# Side-chain replacements in a nanobody designed against RepC

The target is replication initiation protein RepC from Erythrobacter donghaensis, possibly a single domain of it: MTRKEAHLLFTSGREFIPATDDHQDWIIAACDIGKKLNINPRLMAKGFETLGIEQMLWGLHIVQWRVTEGMIDKNAGAYFNGMLRKAQTNELDLDRTIWGIRTEMGLRN

The starting binder is a nanobody: QVQLQESGGGLVQAGGSLRLSCAASERTSSFNAMGWFRQGPGKEREFAAAISLSDGSTYYADSVKGRFTISRDNDKNTVYLQMNSLKPDDTAVYYCAALVLDSDVLVYAPMFYDYWGQGTQVTVSS

The predicted pose of the binder on its target:
Amino acid sequence: MTRKEAHLLFTSGREFIPATDDHQDWIIAACDIGKKLNINPRLMAKGFETLGIEQMLWGLHIVQWRVTEGMIDKNAGAYFNGMLRKAQTNELDLDRTIWGIRTEMGLRN
Amino acid sequence: QVQLQESGGGLVQAGGSLRLSCAASERTSSFNAMGWFRQGPGKEREFAAAISLSDGSTYYADSVKGRFTISRDNDKNTVYLQMNSLKPDDTAVYYCAALVLDSDVLVYAPMFYDYWGQGTQVTVSS
């Protein structure tokens, strides 16, 4: 997933797409999403440890998008924690999730 | 009960220099990094610089690289921010902060810092 691809996909979250590929900008963008979604700092720190910088950013963009689209049955922190549990058991596939989002957006058009 | 106290702020002309200091009220081995954040008028608090207290590694925001230098006292709980070639855009309240978690990722974001100073004003005039 590139910044250009994210810009096309996450139309409701474009303000959180970092301006450069510098990891400092990616960390800051991820934290901005976490702040908007009211995800507690302890869970955010666990996210960075579990996912690394790139998957953390794209995972949070997925959560932000699903919240904005009204697709989440529980709060953003609980959804994100579920994502982390899947990552810890090697059951998380963000590329497959992103591919599914692209299909959903195509069906809406 | 750890307290952080900033000093060294003030008014300076563009192109000038200032040196900020931050002293912790007591030495604590629980700090893994100390850093400086700044909040300009109408802006969010943003990262400026940090130093690892374990290995001395330094971290800088792109906007200050080459102009600012963070350092620490050898056996003390004091860090310094030498600010050179100051610009009006550097005008902000500068906050000292301490990070308990040991991470080179978390140093960039204010949400992870456990202790904060009250801030010192730096004003850069044209």
């Amino acid at each position: 997933m590139t910044r250009k691809e994210a810009h096309l996909l996450f139309t409701s979250g474009r303000e959180f797409i970092p301006a450069t590929d510098d990891h400092q900008d990616w960390i800051i963008a991820a934290c901005d999403i976490g702040k908007k979604l009211n995800i507690n700092p302890r869970l955010m720190a666990k996210g960075f440890e579990t996912l690394g910088i790139e998957q953390m950013l794209w995972g949070l963009h997925i959560v932000q998008w699903r919240v904005t689209e009204g697709m989440i049955d529980k709060n953003a922190g609980a959804y994100f924690n579920g994502m982390l549990r899947k990552a810890q058991t090697n059951e998380l596939d963000l590329d497959r999730t992103i591919w599914g989002i692209r299909t959903e957006m195509g069906l809406r058009n | 009960q750890v307290q952080l106290q900033e000093s060294g702020g003030g008014l300076v002309q563009a192109g000038g220099s200032l040196r900020l200091s931050c002293a912790a009220s007591e030495r604590t081995s629980s700090f893994n990094a100390m850093g400086w954040f700044r909040q300009g008028p109408g802006k969010e608090r943003e990262f400026a610089a940090a130093i690892s207290l374990s290995d001395g590694s330094t971290y800088y925001a792109d906007s200050v690289k080459g102009r600012f230098t963070i350092s620490r006292d050898n056996d003390k709980n004091t860090v310094y921010l030498q600010m050179n070639s100051l610009k009006p855009d550097d005008t902000a309240v500068y906050y000292c902060a301490a990070l308990v978690l040991d991470s080179d990722v978390l140093v960039y974001a204010p949400m992870f810092y456990d202790y904060w100073g009250q801030g010192t004003q730096v004003t850069v005039s044209s």

The site is mostly helical. Target Ile27, Cys31, Pro41, Met44, Ala45 and Phe48 form a nonpolar surface, accompanied by polar Gln24 and charged Asp22, Asp32, Lys35 and Arg42. The nanobody covers it with CDR3, its third binding loop. From the framework, Glu44 forms a salt bridge with target Lys35, Tyr60 makes a backbone hydrogen bond to target Gln24, and Asp62 lies near the like charge of target Asp22.

Both chains are numbered sequentially, with no antibody scheme, and every replacement is in the binder. All structures and effects on binding described here are computed predictions rather than measurements.

## Y108H and F112L

In CDR3, Tyr108 rests against target Gln24 and Ile27, while Phe112 spans target Cys31, Pro41, Met44, Ala45 and Phe48. The mutant is expected to be a far weaker binder and cannot be placed reliably. Shrinking both aromatic residues may remove too much contact surface, and the starting sequence remains the working design.

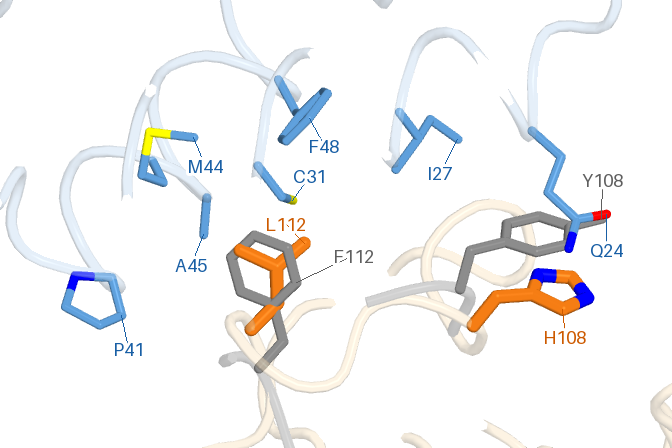
Y108H and F112L, with old side chains in gray, new ones in orange and target residues, including Gln24, Ile27 and Phe48, in blue. Here and below, any dashes link polar atoms that lie close in one sampled model; some don't hold up in repeat predictions, and the text doesn't count them.

## Y108K and F112N

The same rings, one over target Ile27 and one around target Met44, become lysine and asparagine. Computed binding drops steeply, with no dependable orientation for the nanobody. A charge and a small amide probably make a poor cover for this nonpolar surface.

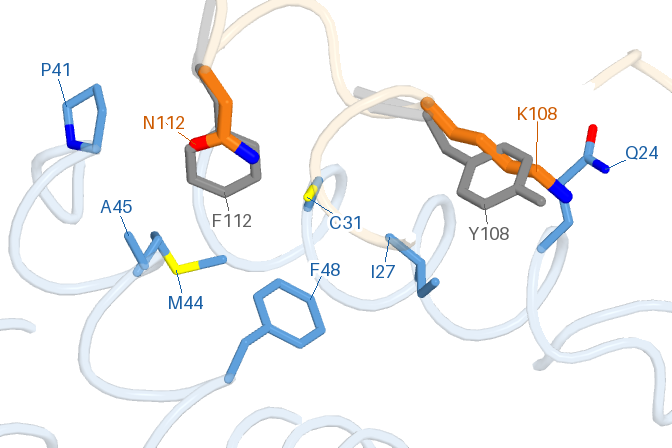
Y108K and F112N superposed on the working design's pose, near target Gln24, Ile27 and Met44.

## V105F and A109G

Val105 in CDR3 touches target Ile27, Phe48 and Ile53, and binder Ala109 sits on target Cys31. This pair lowers computed binding. Phe105 keeps the valine's partners and binder Leu101 reaches target Arg42, but Gly109 only grazes the cysteine. The missing methyl, a looser loop or the bulky ring could each be responsible.

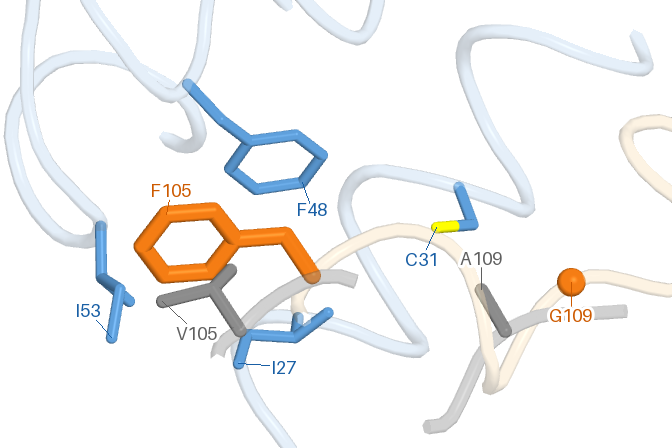
V105F and A109G with target Ile27, Cys31, Phe48 and Ile53.

## L106I and Y108H

Leu106 in CDR3 lies against target Ala45 and Phe48, and binder Tyr108 against target Gln24 and Ile27. A much weaker binder is expected, and no convincing complex emerges. Isoleucine branches closer to the backbone and histidine offers a smaller, more polar ring, so either may spoil the fit.

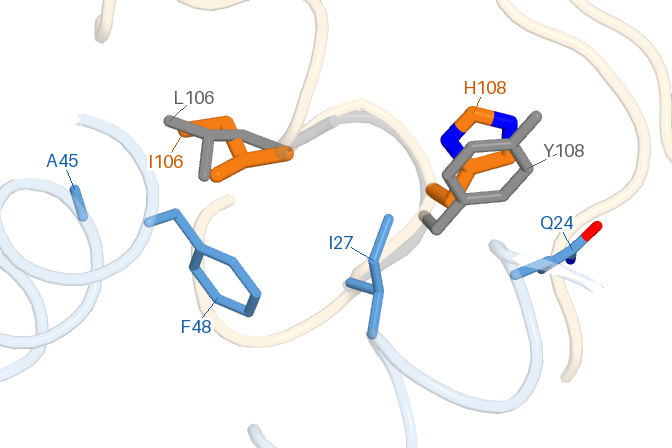
L106I and Y108H with target Gln24, Ile27, Ala45 and Phe48.

## M111F and F112I

Met111 in CDR3 shares target Cys31, Pro41 and Met44 with its neighbor Phe112. With both replaced, computed binding goes far down. The contacts are too uncertain to read, but both new residues are nonpolar, which suggests that hydrophobicity alone is not enough.

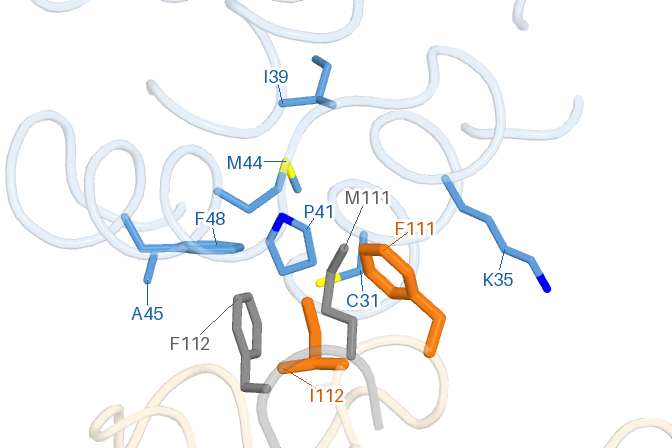
M111F and F112I with target Cys31, Pro41, Met44 and Phe48.

## L106V and F112H

Binder Leu106 and Phe112 both touch target Ala45 and Phe48, with the ring extending to target Cys31, Pro41 and Met44. The mutant is expected to bind much more weakly and finds no settled position. Trimming both side chains may leave their shared patch poorly covered.

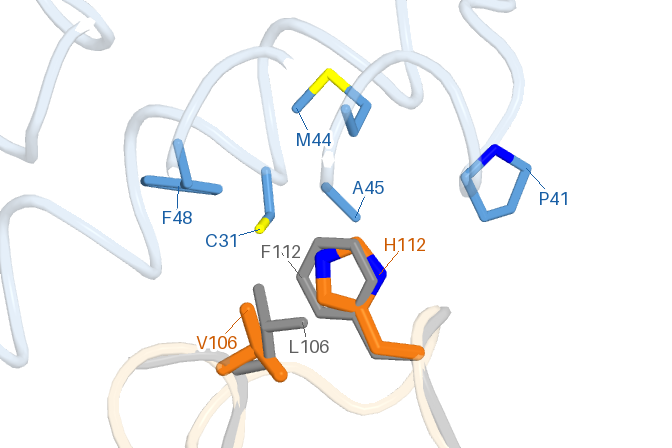
L106V and F112H overlaid on the working design's pose, near target Met44, Ala45 and Phe48.

## V105W and Y108M

Binder Val105 and Tyr108 meet at target Ile27, the valine also touching target Phe48 and Ile53, the tyrosine target Gln24. Computed binding goes down. Both new residues keep those partners, while binder Met111 loses target Pro41 and binder Leu101 gains target Ala45. Accommodating the large indole may shift the loop.

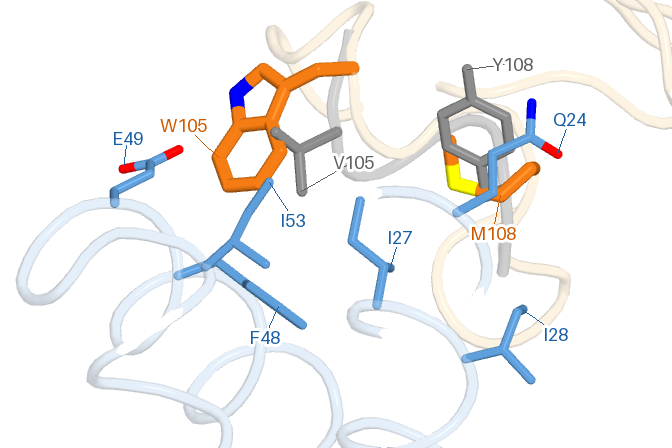
V105W and Y108M with target Gln24, Ile27, Phe48 and Ile53.

## Y108F and F112V

Binder Tyr108, beside target Gln24 and Ile27, gives up its hydroxyl, and binder Phe112 gives up the ring spanning target Cys31 to Phe48. The prediction is a far weaker binder with no trustworthy placement. Valine's short reach is a plausible cause, though the hydroxyl may matter too.

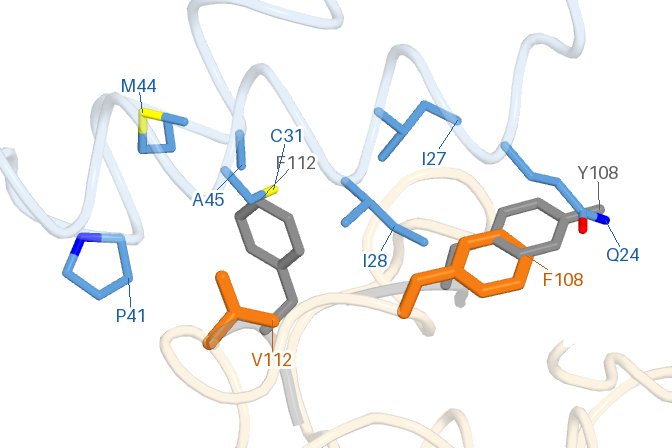
Y108F and F112V with target Gln24, Ile27, Cys31 and Met44.

## M111N and F112H

Binder Met111 and Phe112, both in nonpolar contact with target Cys31, Pro41 and Met44, become polar. Computed binding goes up, and this mutant becomes the working design.

Asn111 hydrogen-bonds to target Asp32 and the backbone of target Cys31. His112 keeps target Cys31, Pro41 and Met44, though not Ala45 or Phe48. Binder Leu101 gains target Pro41 and Arg42, while binder Val105 loses target Ile53. The pair seems to add polar bonds while retaining a flat ring for packing. Histidine fares badly alongside L106V, so its value probably depends on its neighbors.

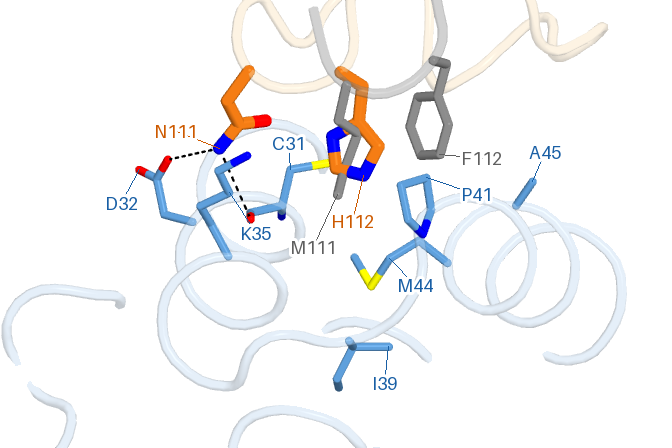
M111N and F112H with target Cys31, Asp32, Pro41 and Met44.

## L106V and Y108W

Binder Leu106, on target Ala45 and Phe48, gets shorter, while binder Tyr108, on target Gln24 and Ile27, grows. Against the new working design, computed binding falls sharply and the docking becomes uncertain. Valine may fall short of its partners, or tryptophan may not fit the tyrosine's space.

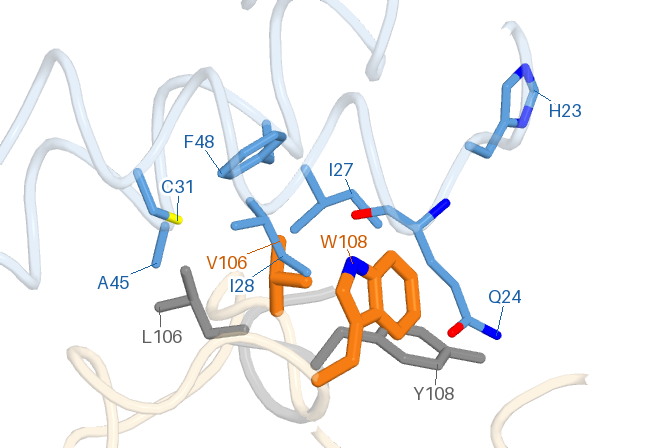
L106V and Y108W superposed on the working design's pose, near target Gln24, Ile27, Ala45 and Phe48.

## V105L and H112Y

Binder Val105 now touches target Ile27 and Phe48, and binder His112 touches target Cys31, Pro41 and Met44. Enlarging both is expected to give a much weaker binder. Their partners remain, and Tyr112 even adds a hydrogen bond to the backbone of target Lys35. However, binder Leu106 leaves target Ala45, and binder Asn111 loses its bond to the target Cys31 backbone. The extra bulk may displace these neighbors.

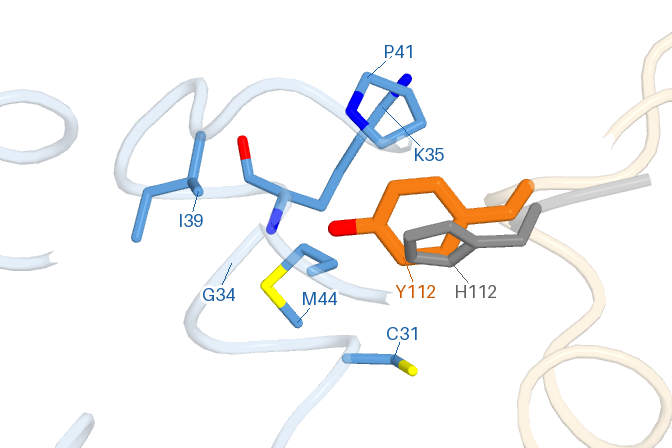
H112Y with target Cys31, Lys35, Pro41 and Met44.

## V105P and Y108L

Binder Val105 and Tyr108 together cover target Gln24, Ile27 and Phe48. Proline and leucine bring a large fall in computed binding, leaving no reliable complex to inspect. Proline may bend the loop unfavorably here, and leucine lacks the tyrosine's flat face.

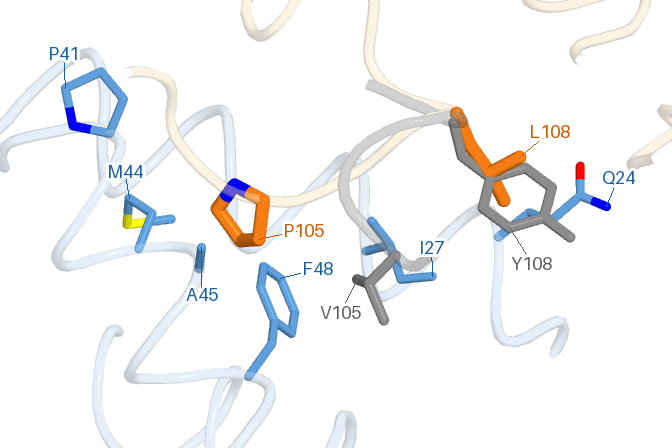
V105P and Y108L overlaid on the working design's pose, near target Gln24, Ile27 and Phe48.

## N32K and D55R

Binder Asn32 in CDR1 and Asp55 in CDR2 make no lasting contact with the target. The mutant is expected to be a stronger binder, and both replacements join the working design. Neither new residue touches the target consistently, so contacts do not explain the gain. The added positive charge might act at a distance, or the loops might settle differently.

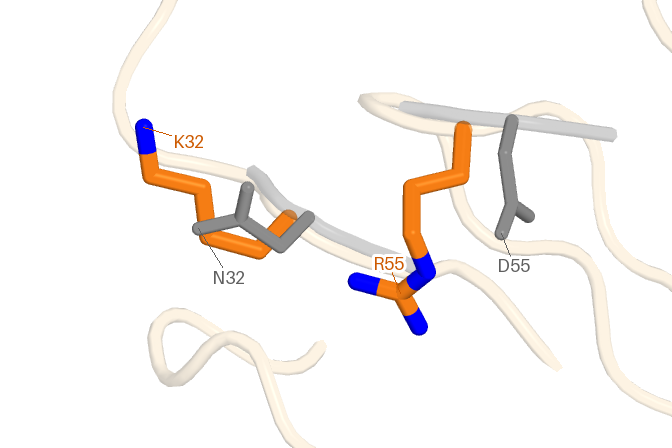
N32K and D55R, with no target residue near enough to draw.

## V105F and L106Y

Binder Val105 and Leu106 share target Phe48 and also touch target Ile27 and Ala45, respectively. With both aromatic, computed binding goes down a long way. Phe105 keeps its partners, but Tyr106 moves to target Cys31 and Met44.

Binder Tyr108 gains target Ile28, and the hydrogen bond to the target Cys31 backbone passes from binder Asn111 to His112. Binder Leu101 and Asn111 lose their packing against target Arg42 and Lys35, respectively. Adjacent rings probably force the loop to rearrange.

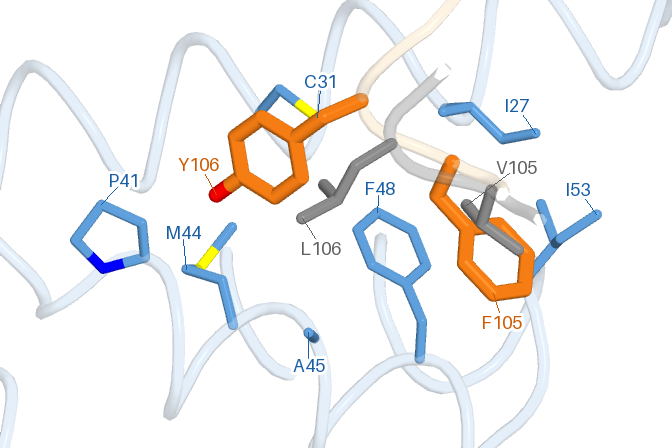
V105F and L106Y with target Ile27, Cys31, Met44, Ala45 and Phe48.

## D104P and V105A

Asp104 in CDR3 has no regular target partner, and neighboring Val105 touches target Ile27 and Phe48. Computed binding rises, and the working design takes both replacements. Ala105 retains the valine's partners, while Pro104 makes no persistent contact. Binder Asn111 loses its bond to the target Cys31 backbone, so that bond appears dispensable. No new contact accounts for the gain. Proline may stiffen the loop, removing a negative charge may help, or alanine may fit more easily.

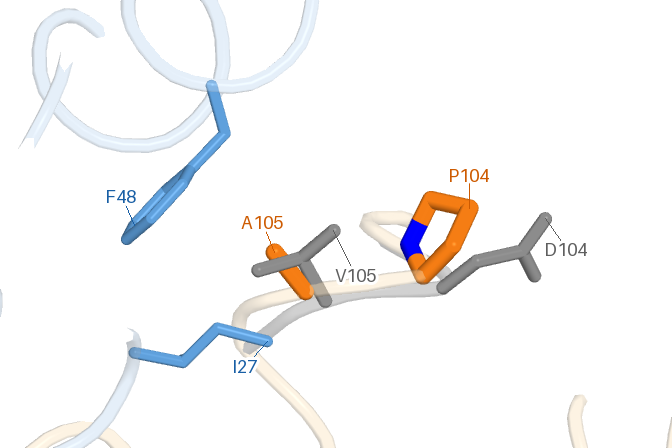
D104P and V105A with target Ile27 and Phe48.

## L101P and N111Y

Leu101 in CDR3 lies against target Pro41 and Arg42. Binder Asn111 touches target Cys31 and Lys35, with a hydrogen bond to target Asp32 and a backbone hydrogen bond to that lysine. A far weaker binder is expected, with no well-defined position on the target. Proline may distort the loop, and tyrosine is probably too long to reproduce the asparagine's bonding.

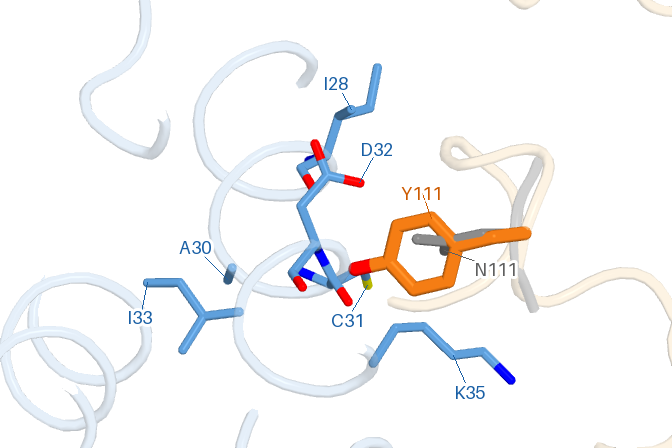
N111Y superposed on the working design's pose, near target Cys31, Asp32 and Lys35.

## The resulting design

The best design carries N32K, D55R, D104P, V105A, M111N and F112H: QVQLQESGGGLVQAGGSLRLSCAASERTSSFKAMGWFRQGPGKEREFAAAISLSRGSTYYADSVKGRFTISRDNDKNTVYLQMNSLKPDDTAVYYCAALVLDSPALVYAPNHYDYWGQGTQVTVSS

It is expected to be a far stronger binder than the starting nanobody, and its interface is modelled with confidence.

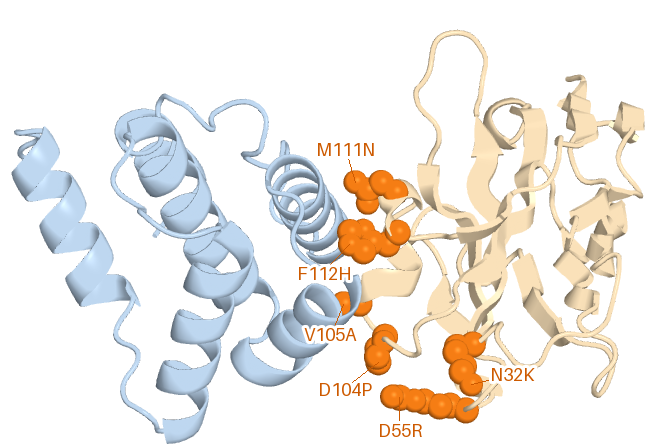
The whole final complex, with the target in pale blue, the binder in pale orange and side chains that differ from the start as orange spheres.

## What this target wants from a binder

The predictions favor an interface carried by CDR3, with nonpolar side chains of modest size: Leu101 on target Pro41 and Arg42, Ala105 on target Ile27 and Phe48, Leu106 on target Ala45 and Phe48, and Ala109 on target Cys31. They favor keeping binder Tyr108 over target Gln24 and Ile27. Toward the polar edge, they prefer a small amide at binder position 111, bonding to target Asp32, paired with a compact histidine at 112 against target Cys31, Lys35 and Pro41. Outside the direct contacts, they favor binder Lys32, Arg55 and Pro104.

Because replacements come in pairs, no single residue's contribution is isolated. With that caveat, the predictions argue against enlarging binder position 105, replacing Leu106 or Tyr108, or putting an aromatic ring at 111 or an aliphatic side chain at 112. Proline at 101 or 105, glycine at 109, and asparagine or tyrosine at 112 also appear only in mutants predicted to bind more weakly. Overall, the predictions favor a closely fitting loop over added hydrophobic bulk.